# Mutating a nanobody against a Thermoprotei B box protein

The target is a B box-type domain-containing protein from the archaeal class Thermoprotei; the sequence used here may be one domain of it.

Target sequence: MGKKNAKCEICEELEAVHICKICGRCVCSEHFNAKRRICVVCEESLCEICRKYLAIGSCTKCGRIVCEKCSRQLDPVRLVCILCYGK

The binder is a nanobody (VHH) of 124 residues, starting from this sequence: EVQLVESGGGVVQPGRSLRLSCAASGFTSRIYRMHWVRQAPGKGLEWIGNILGKRYIKYNPSLKSLVTISRDDSTNTLYLQMNSLRAEDTAIYYCARSTYNYDSYYPYYNFDSWGKGTLVTVSS

The site on the target spans a loop carrying Glu9, Ile10, Cys11 and Glu12, a helical face with Val40, Val41, Glu44 and Ser45, and a stretch from Leu54 to Ser58. The target's Arg25 and His31 also belong to it. Numbering is sequential along each chain and follows no antibody scheme.

All the structures and outcomes here are computed, so they are a model's predictions of binding and none is a measurement. Each variant is made from the best design so far, called the parent, and compared with it. Mutations are always in the binder.

## Thr28→Leu and Tyr105→Asp

Together, Thr28→Leu and Tyr105→Asp are predicted to strengthen binding to the target. In CDR1, threonine only grazes the target's Ala55 and Ile56, whereas the longer, nonpolar leucine rests against Ala55. In CDR3, Asp105 gives up the tyrosine's packing against target Lys4 and just brushes Gly2 and Lys3.

Elsewhere, the binder's framework residue Asp73 gains a backbone hydrogen bond to target Ser58, while some packing against target Val41 and Ser45 is lost. The credit cannot be divided from this comparison. Both mutations are carried forward.

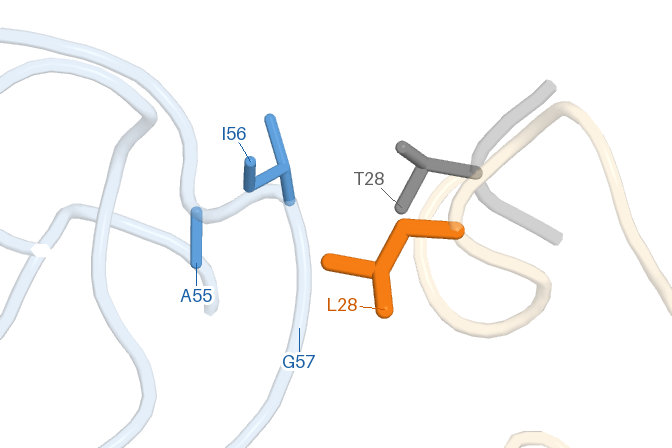
Thr28→Leu beside target Ala55, Ile56 and Gly57, with the old side chain gray, the new one orange and the target's residues blue. These views use one predicted model apiece and draw its polar contacts as dashes; some don't hold up in repeat predictions, and the text doesn't count them.

## Ile31→Tyr and Arg55→Lys

With Ile31→Tyr and Arg55→Lys, predicted affinity for the target falls sharply. In the parent, Ile31 of CDR1 lies against the target's Ser45 and Leu54 and makes a backbone hydrogen bond to its Arg25. Arg55 of CDR2 forms a salt bridge with target Glu44.

The variant cannot be placed reliably on the target, so there are no new contacts to read. Tyrosine may be too bulky, or lysine may be a poor substitute for arginine's broad guanidinium group. Neither is kept.

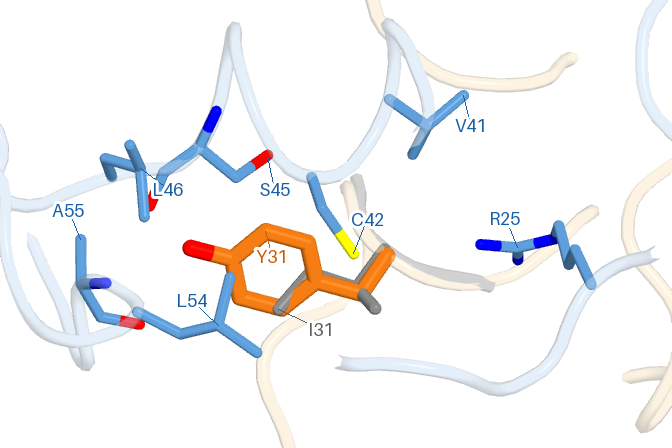
Ile31→Tyr overlaid on the parent's pose, among target residues including Arg25, Ser45 and Leu54.

## Leu28→Thr

The Leu28→Thr mutant looks like a step backward in the model. Restoring threonine reduces the packing against target Ala55 to a glancing approach to Ala55 and Ile56. Because Asp105 stays in place, this reversal isolates position 28: leucine helps in its own right, probably through its longer nonpolar reach. Leu28 stays.

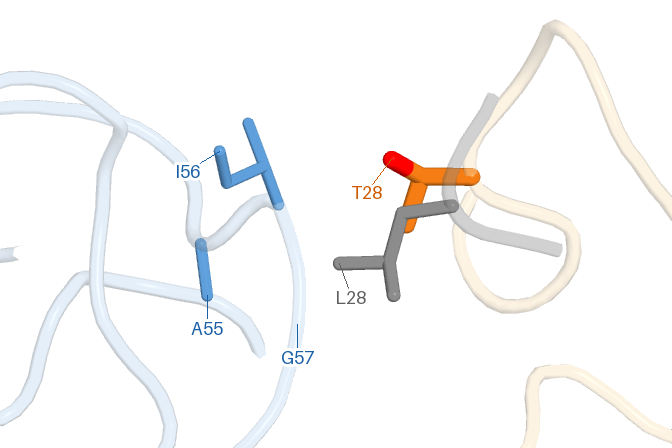
Leu28→Thr beside target Ala55, Ile56 and Gly57.

## Tyr56→Arg and Tyr109→Thr

Tyr56→Arg with Tyr109→Thr greatly weakens predicted binding. Tyr56 in CDR2 covers the target's Ile10, His31 and Val40, and arginine retains only Ile10. Tyr109 in CDR3 hydrogen-bonds to target Glu12, while the shorter threonine makes no lasting contact. The binder's Tyr100 also moves from target Glu9 to Cys23 and Arg25.

A flat ring plausibly covers the largely nonpolar patch better than a flexible, charged chain, but either mutation could account for the loss. Both tyrosines stay.

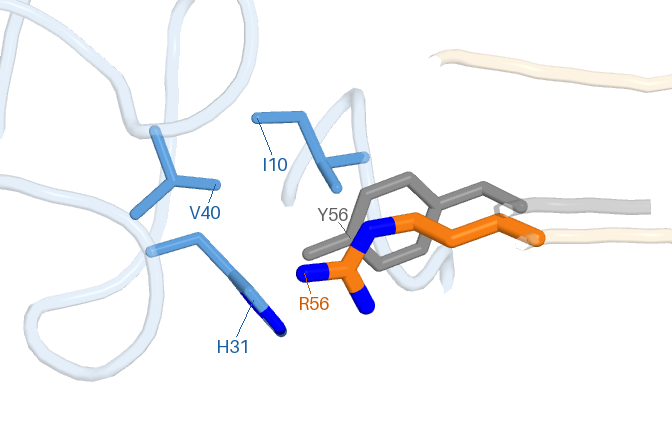
Tyr56→Arg with target Ile10, His31 and Val40.

## Arg30→Tyr and Ser104→Gln

The variant carrying Arg30→Tyr and Ser104→Gln has much lower computed affinity. Arg30 in CDR1 hydrogen-bonds to the backbone of target Glu44. Tyrosine instead leans on target Ser45 and bonds to the backbone of Ala55, and the link from binder Asp73 to target Ser58 disappears.

Position 104 in CDR3 has no stable contact with either side chain. Suspicion therefore falls on position 30, although a pair of mutations cannot settle it. The parent is retained.

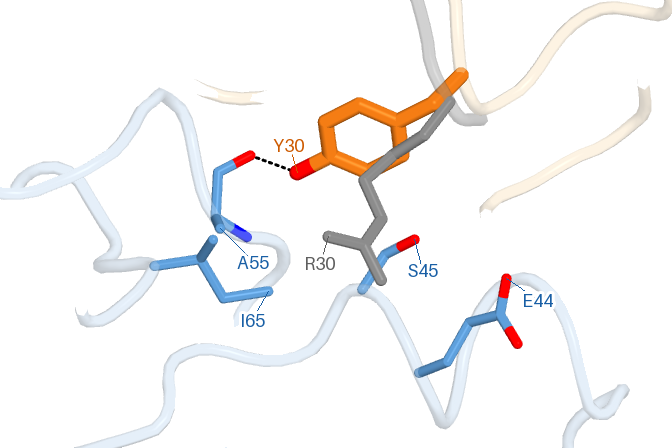
Arg30→Tyr with target Glu44, Ser45, Ala55 and Ile65.

## Arg33→Tyr, Arg55→Tyr, Lys58→Ala and Tyr109→Asn

Honestly, the mutant combining Arg33→Tyr, Arg55→Tyr, Lys58→Ala and Tyr109→Asn looks like a large step backward in predicted binding. In the parent, Arg33 of CDR1 bonds to the target backbone at Glu9 and Ile10, and Lys58 of CDR2 does so at Cys11. Both form salt bridges with target Glu12, which also accepts a hydrogen bond from binder Tyr109. Binder Arg55 pairs with target Glu44.

No trustworthy arrangement of the complex emerges. Removing so much positive charge opposite acidic residues is a likely cause, and the whole set is dropped.

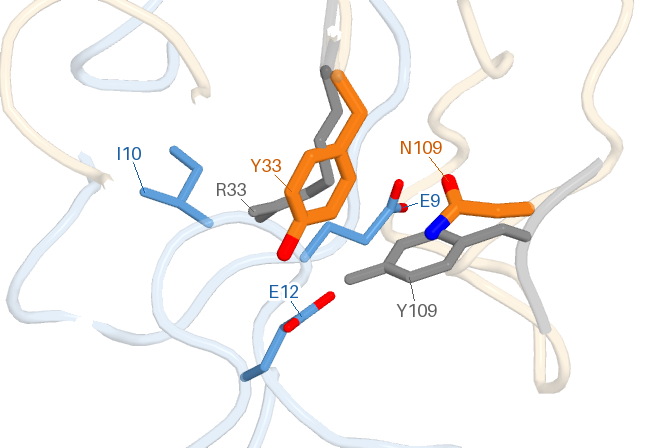
Arg33→Tyr and Tyr109→Asn overlaid on the parent's pose, with target Glu9, Ile10 and Glu12.

## Arg30→Tyr alone

By itself, Arg30→Tyr is predicted to weaken binding severely. The ring settles against the target's Ser45 and Ile65, and the binder's Leu28 and Tyr56 pick up extra packing. However, arginine's bond to the backbone of target Glu44 is gone, and binder Asp73 again lets go of target Ser58.

This mutation is enough for a large loss without Ser104→Gln. The added packing apparently cannot repay the missing hydrogen bonds, and Arg30 stays.

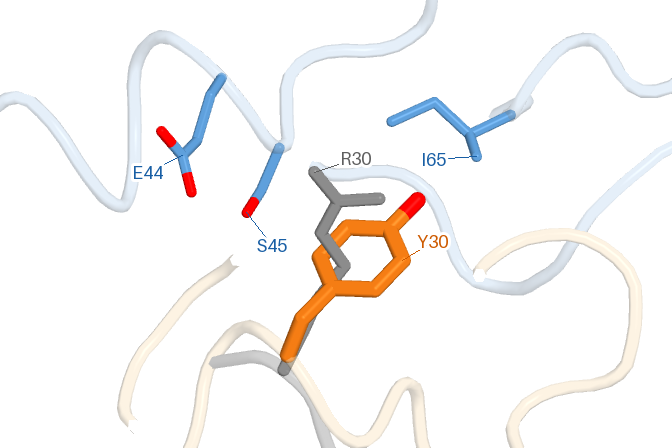
Arg30→Tyr with target Glu44, Ser45 and Ile65.

## Leu52→Met and Lys58→His

Modelled affinity decreases with the CDR2 pair Leu52→Met and Lys58→His. Methionine preserves leucine's contacts with the target's Ile10 and Val41 and also reaches Arg25. Histidine keeps the bond to the backbone of target Cys11 but loses lysine's packing and salt bridge with Glu12.

Histidine is shorter than lysine and mostly uncharged at neutral pH, so the missing charge pair is a reasonable, though unproven, explanation. Neither mutation is kept.

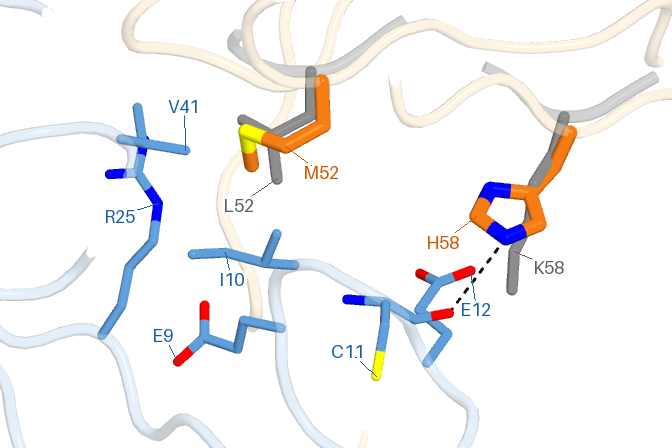
Leu52→Met and Lys58→His among target residues including Ile10, Cys11, Glu12, Arg25 and Val41.

## Leu28→Asn

The Leu28→Asn mutant looks like a setback in the prediction. Asparagine replaces the packing against target Ala55 with a hydrogen bond to its backbone, and binder Tyr56 gains contact with target Val41.

A polar group must shed water to form such a bond, so the net gain can be small. With threonine also falling short, this spot seems to prefer nonpolar contact. Leu28 remains.

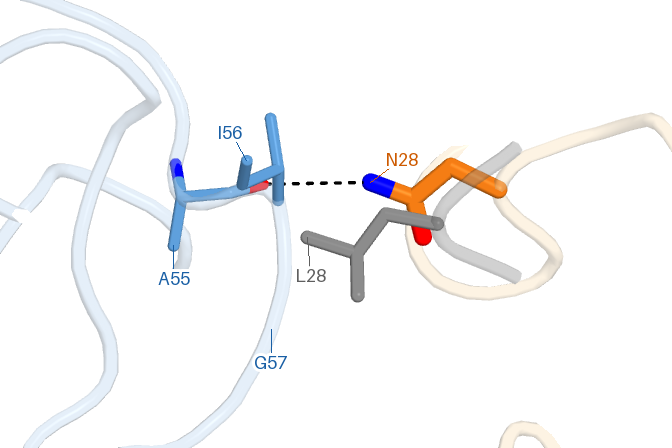
Leu28→Asn beside target Ala55, Ile56 and Gly57.

## Pro107→Tyr

Pro107→Tyr strengthens predicted binding to the target. Proline at this CDR3 position makes no consistent contact, whereas tyrosine reaches target Ala6. The binder's Arg33 also gains packing against target Glu12.

The benefit belongs to this one mutation, though it might come from the ring's added surface or from releasing proline's constraint on the backbone. Tyr107 becomes part of the parent.

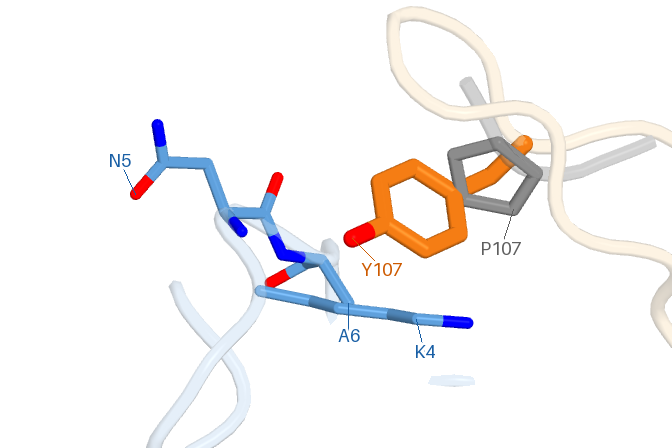
Pro107→Tyr with target Lys4, Asn5 and Ala6.

## Arg30→Thr and Tyr102→Phe

Expected affinity drops for the variant with Arg30→Thr and Tyr102→Phe. In this parent, Arg30 bonds to both target Ser45 and the backbone of Glu44; threonine manages only Ser45. In CDR3, phenylalanine lacks tyrosine's hydroxyl, loses the hydrogen bond to target Glu9 and lies against Lys3 instead.

Binder Lys54 gains contacts with target Glu44, and binder Ser74 replaces Asp73 as the partner of target Ser58. Each mutation removes a hydrogen bond, so either may contribute, and both are discarded.

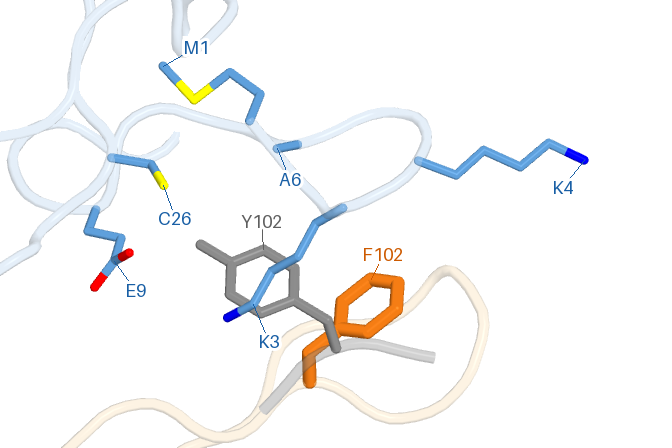
Tyr102→Phe among target residues including Lys3, Ala6 and Glu9.

## Ile31→Leu, Tyr100→Ser, Tyr106→Gly and Asn110→Glu

The mutant with Ile31→Leu, Tyr100→Ser, Tyr106→Gly and Asn110→Glu looks like an improvement in computed binding. Leu31 keeps isoleucine's contacts with the target's Arg25, Ser45 and Leu54. In CDR3, Ser100 still touches target Glu9 but gives up Glu12, while positions 106 and 110 have no persistent contact before or after.

The neighbours rearrange. Binder Tyr107 leaves target Ala6 to pack against Glu12 and hydrogen-bond to it, binder Lys54 gains packing with target Glu44, and binder Tyr102 loses its bond to target Glu9. Smaller side chains may give Tyr107 room to move, but no single mutation can be credited. All four are carried forward.

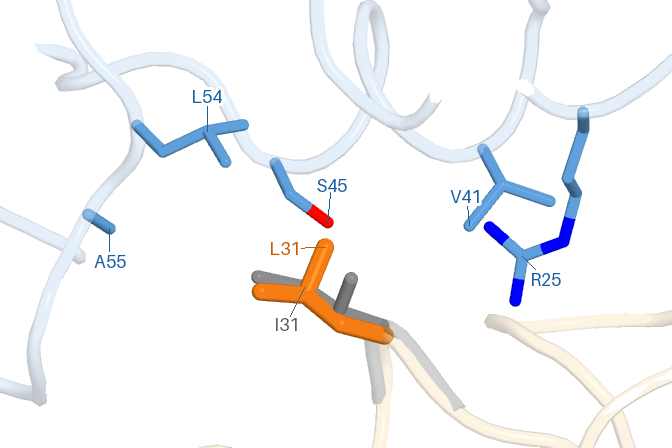
Ile31→Leu with target Arg25, Val41, Ser45, Leu54 and Ala55.

## Leu31→Ile, Ser100→Tyr, Gly106→Tyr and Tyr107→Pro

The reversals Leu31→Ile, Ser100→Tyr, Gly106→Tyr and Tyr107→Pro are predicted to weaken binding. Contacts at positions 31 and 106 are unchanged. Tyr100 recovers its hold on target Glu12, and binder Tyr102 its bond to target Glu9, but Pro107 loses Glu12 altogether.

The result agrees with the earlier benefit of Tyr107, although it does not isolate that residue. The parent stands.

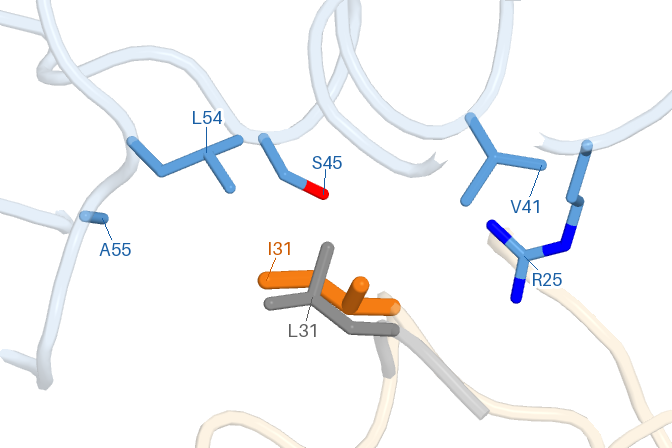
Leu31→Ile with target Arg25, Val41, Ser45, Leu54 and Ala55.

## Lys54→Arg and Glu110→Pro

With Lys54→Arg and Glu110→Pro, the variant's modelled affinity decreases. Contacts at the mutated positions do not explain this: either side chain at 54, in CDR2, rests on target Glu44, and neither at 110 engages the target steadily.

Elsewhere, binder Lys58 loses its salt bridge with target Glu12, and the binder's Arg33 and Ser100 lose packing, while its Asn101 picks up target Glu9 and Glu12. Proline may be reshaping CDR3 and disturbing its neighbours. Neither mutation is kept.

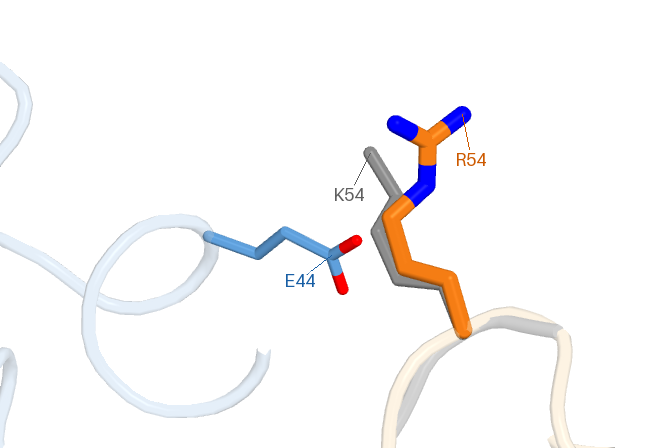
Lys54→Arg beside target Glu44.

## Tyr56→Asn

Honestly, the Tyr56→Asn mutant looks like a major step backward in the model. The parent's tyrosine spans the target's Ile10, His31 and Val40 and hydrogen-bonds to His31. Asparagine touches only Ile10, and the neighbouring salt bridge from binder Arg55 to target Glu44 is lost too.

Arginine at this position shows the same shrunken footprint, suggesting that neither a long charged chain nor a short polar one can stand in for the ring. Tyr56 stays.

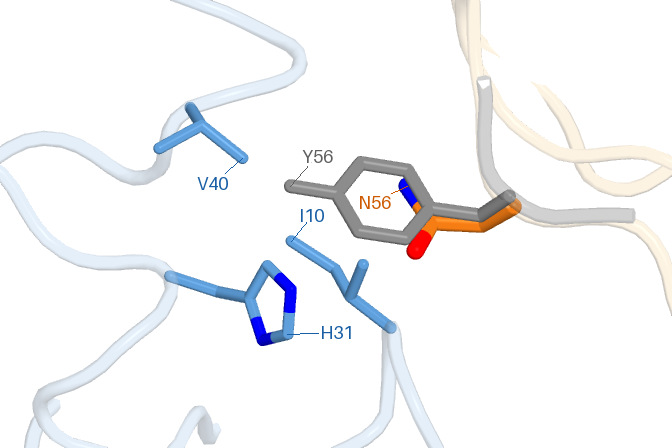
Tyr56→Asn with target Ile10, His31 and Val40.

## Tyr32→Glu, Arg33→Thr, Arg55→Asn and Gly106→Tyr

Combining Tyr32→Glu, Arg33→Thr, Arg55→Asn and Gly106→Tyr greatly weakens computed binding. Thr33 loses all of arginine's interactions with the target's Glu9, Ile10 and Glu12, and Asn55 merely skims target Glu44 where there was a salt bridge. Position 32 in CDR1 loses a faint contact with target Arg25, and 106 still has no steady partner.

The binder shifts on the target, its Phe27 meeting target Ala55, Ile56 and Gly57 as its Leu28 comes away. Losing positive charges while adding a negative one probably suits this acidic surface poorly. The parent is unchanged.

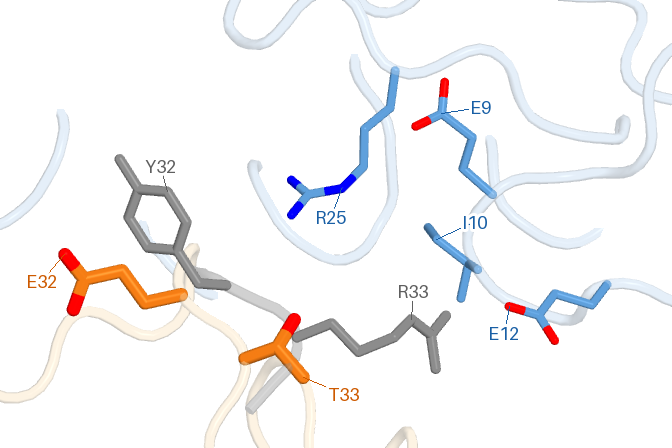
Arg33→Thr and Tyr32→Glu with target Glu9, Ile10, Glu12 and Arg25.

## Tyr32→Asp and Arg33→Ile

Predicted affinity falls steeply with Tyr32→Asp and Arg33→Ile. Isoleucine's side chain offers neither charge nor hydrogen bonds to the target's Glu9–Glu12 loop and only brushes its Arg25, while Asp32 finds no stable partner. The binder shifts again, and its Lys58 loses the bond to target Cys11.

Here the large loss occurs with binder Arg55 intact. That points toward Arg33 as an anchor, though the new acid at 32 may share the blame. Both mutations are dropped.

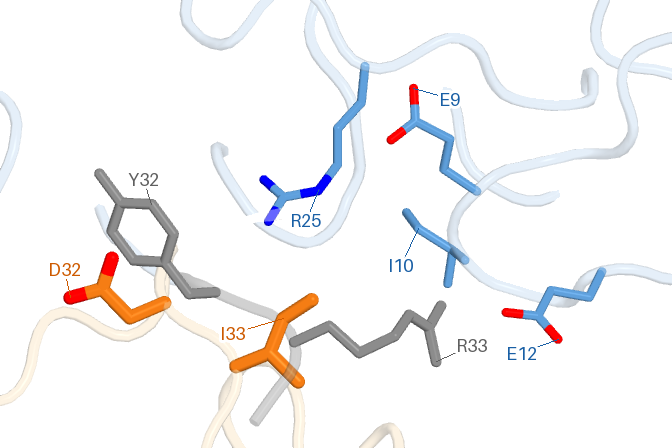
Arg33→Ile and Tyr32→Asp with target Glu9, Ile10, Glu12 and Arg25.

## Leu31→Ile, Ser100→Tyr, Glu110→Thr and Phe111→Leu

The mutant with Leu31→Ile, Ser100→Tyr, Glu110→Thr and Phe111→Leu looks like a large setback for predicted binding. Ile31 loses target Leu54 this time, Tyr100 touches target Glu9 as serine does, and positions 110 and 111 have no settled contact either way.

Binder Tyr107 retreats from target Glu12 to Ala6, and binder Arg30 loses its bond to target Ser45. The base of CDR3 may help position the residues that do touch the target, but the causes cannot be separated. None of the four is kept.

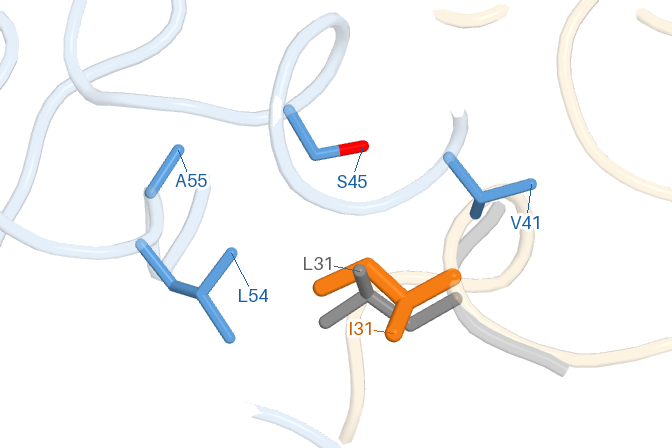
Leu31→Ile with target Val41, Ser45, Leu54 and Ala55.

## Arg30→Ile and Tyr109→His

Arg30→Ile with Tyr109→His is expected to weaken binding. Isoleucine cannot reproduce arginine's hydrogen bonds and only grazes the target's Val41, Glu44 and Ser45. Histidine keeps the hydrogen bond to target Glu12 but loses tyrosine's packing there.

As in every variant that replaces Arg30, binder Asp73 loses its bond to target Ser58, suggesting that the arginine helps seat this edge of the interface. The parent is retained.

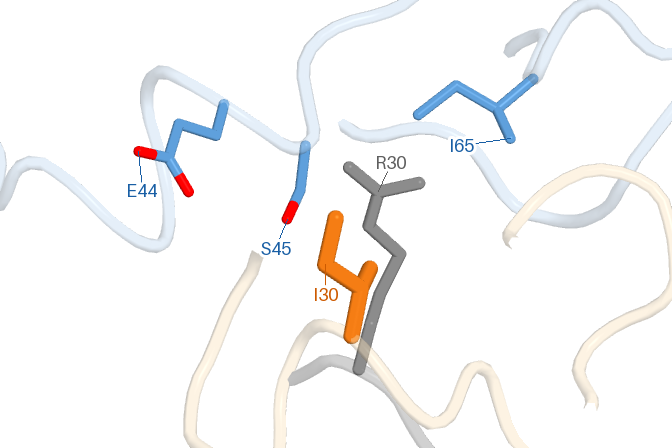
Arg30→Ile with target Glu44, Ser45 and Ile65.

## The resulting design

The best design overall carries Thr28→Leu, Ile31→Leu, Tyr100→Ser, Tyr105→Asp, Tyr106→Gly, Pro107→Tyr and Asn110→Glu. Its predicted binding is far better than that of the starting nanobody, and its interface is modelled with confidence.

Final sequence: EVQLVESGGGVVQPGRSLRLSCAASGFLSRLYRMHWVRQAPGKGLEWIGNILGKRYIKYNPSLKSLVTISRDDSTNTLYLQMNSLRAEDTAIYYCARSTSNYDSDGYYYEFDSWGKGTLVTVSS

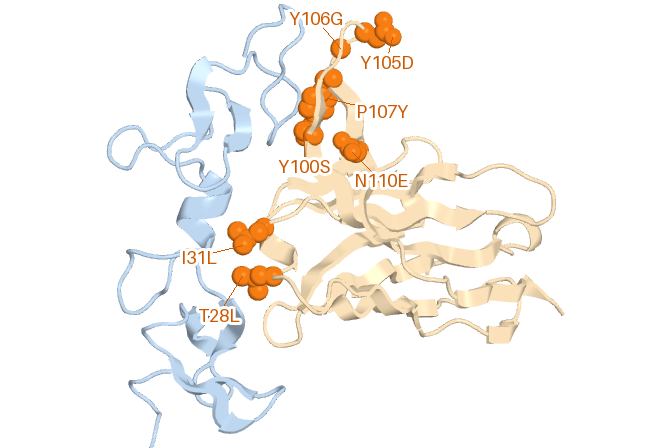
The whole final complex, with the target pale blue, the binder pale orange and the side chains that differ from the start shown as orange spheres.

## What this target wants from a binder

The predictions favor positive charge and hydrogen-bond donors around the target's Glu9–Glu12 loop. The binder's Arg33 and Lys58 hold that loop's backbone and pair with Glu12, while its Tyr107 and Tyr109 add rings and hydroxyls against the same glutamate. Of these, only Tyr107 is tested alone.

Along the target's helix, they favor a long donor at binder position 30, where arginine reaches Ser45 and the backbone of Glu44, with binder Arg55 supplying a salt bridge. Binder position 56 does best with tyrosine, spread over the target's Ile10, His31 and Val40. Aliphatic side chains complete the interface: Leu28 on target Ala55, Leu31 on target Ser45 and Leu54, and Leu52 on target Ile10 and Val41.

The predictions disfavor small polar residues at binder positions 28 and 56, tyrosine at 30, and combinations that remove positive charge facing the target's glutamates. They also suggest care at the base of CDR3, where variants mutating residues with no direct contact show rearrangements elsewhere in the interface.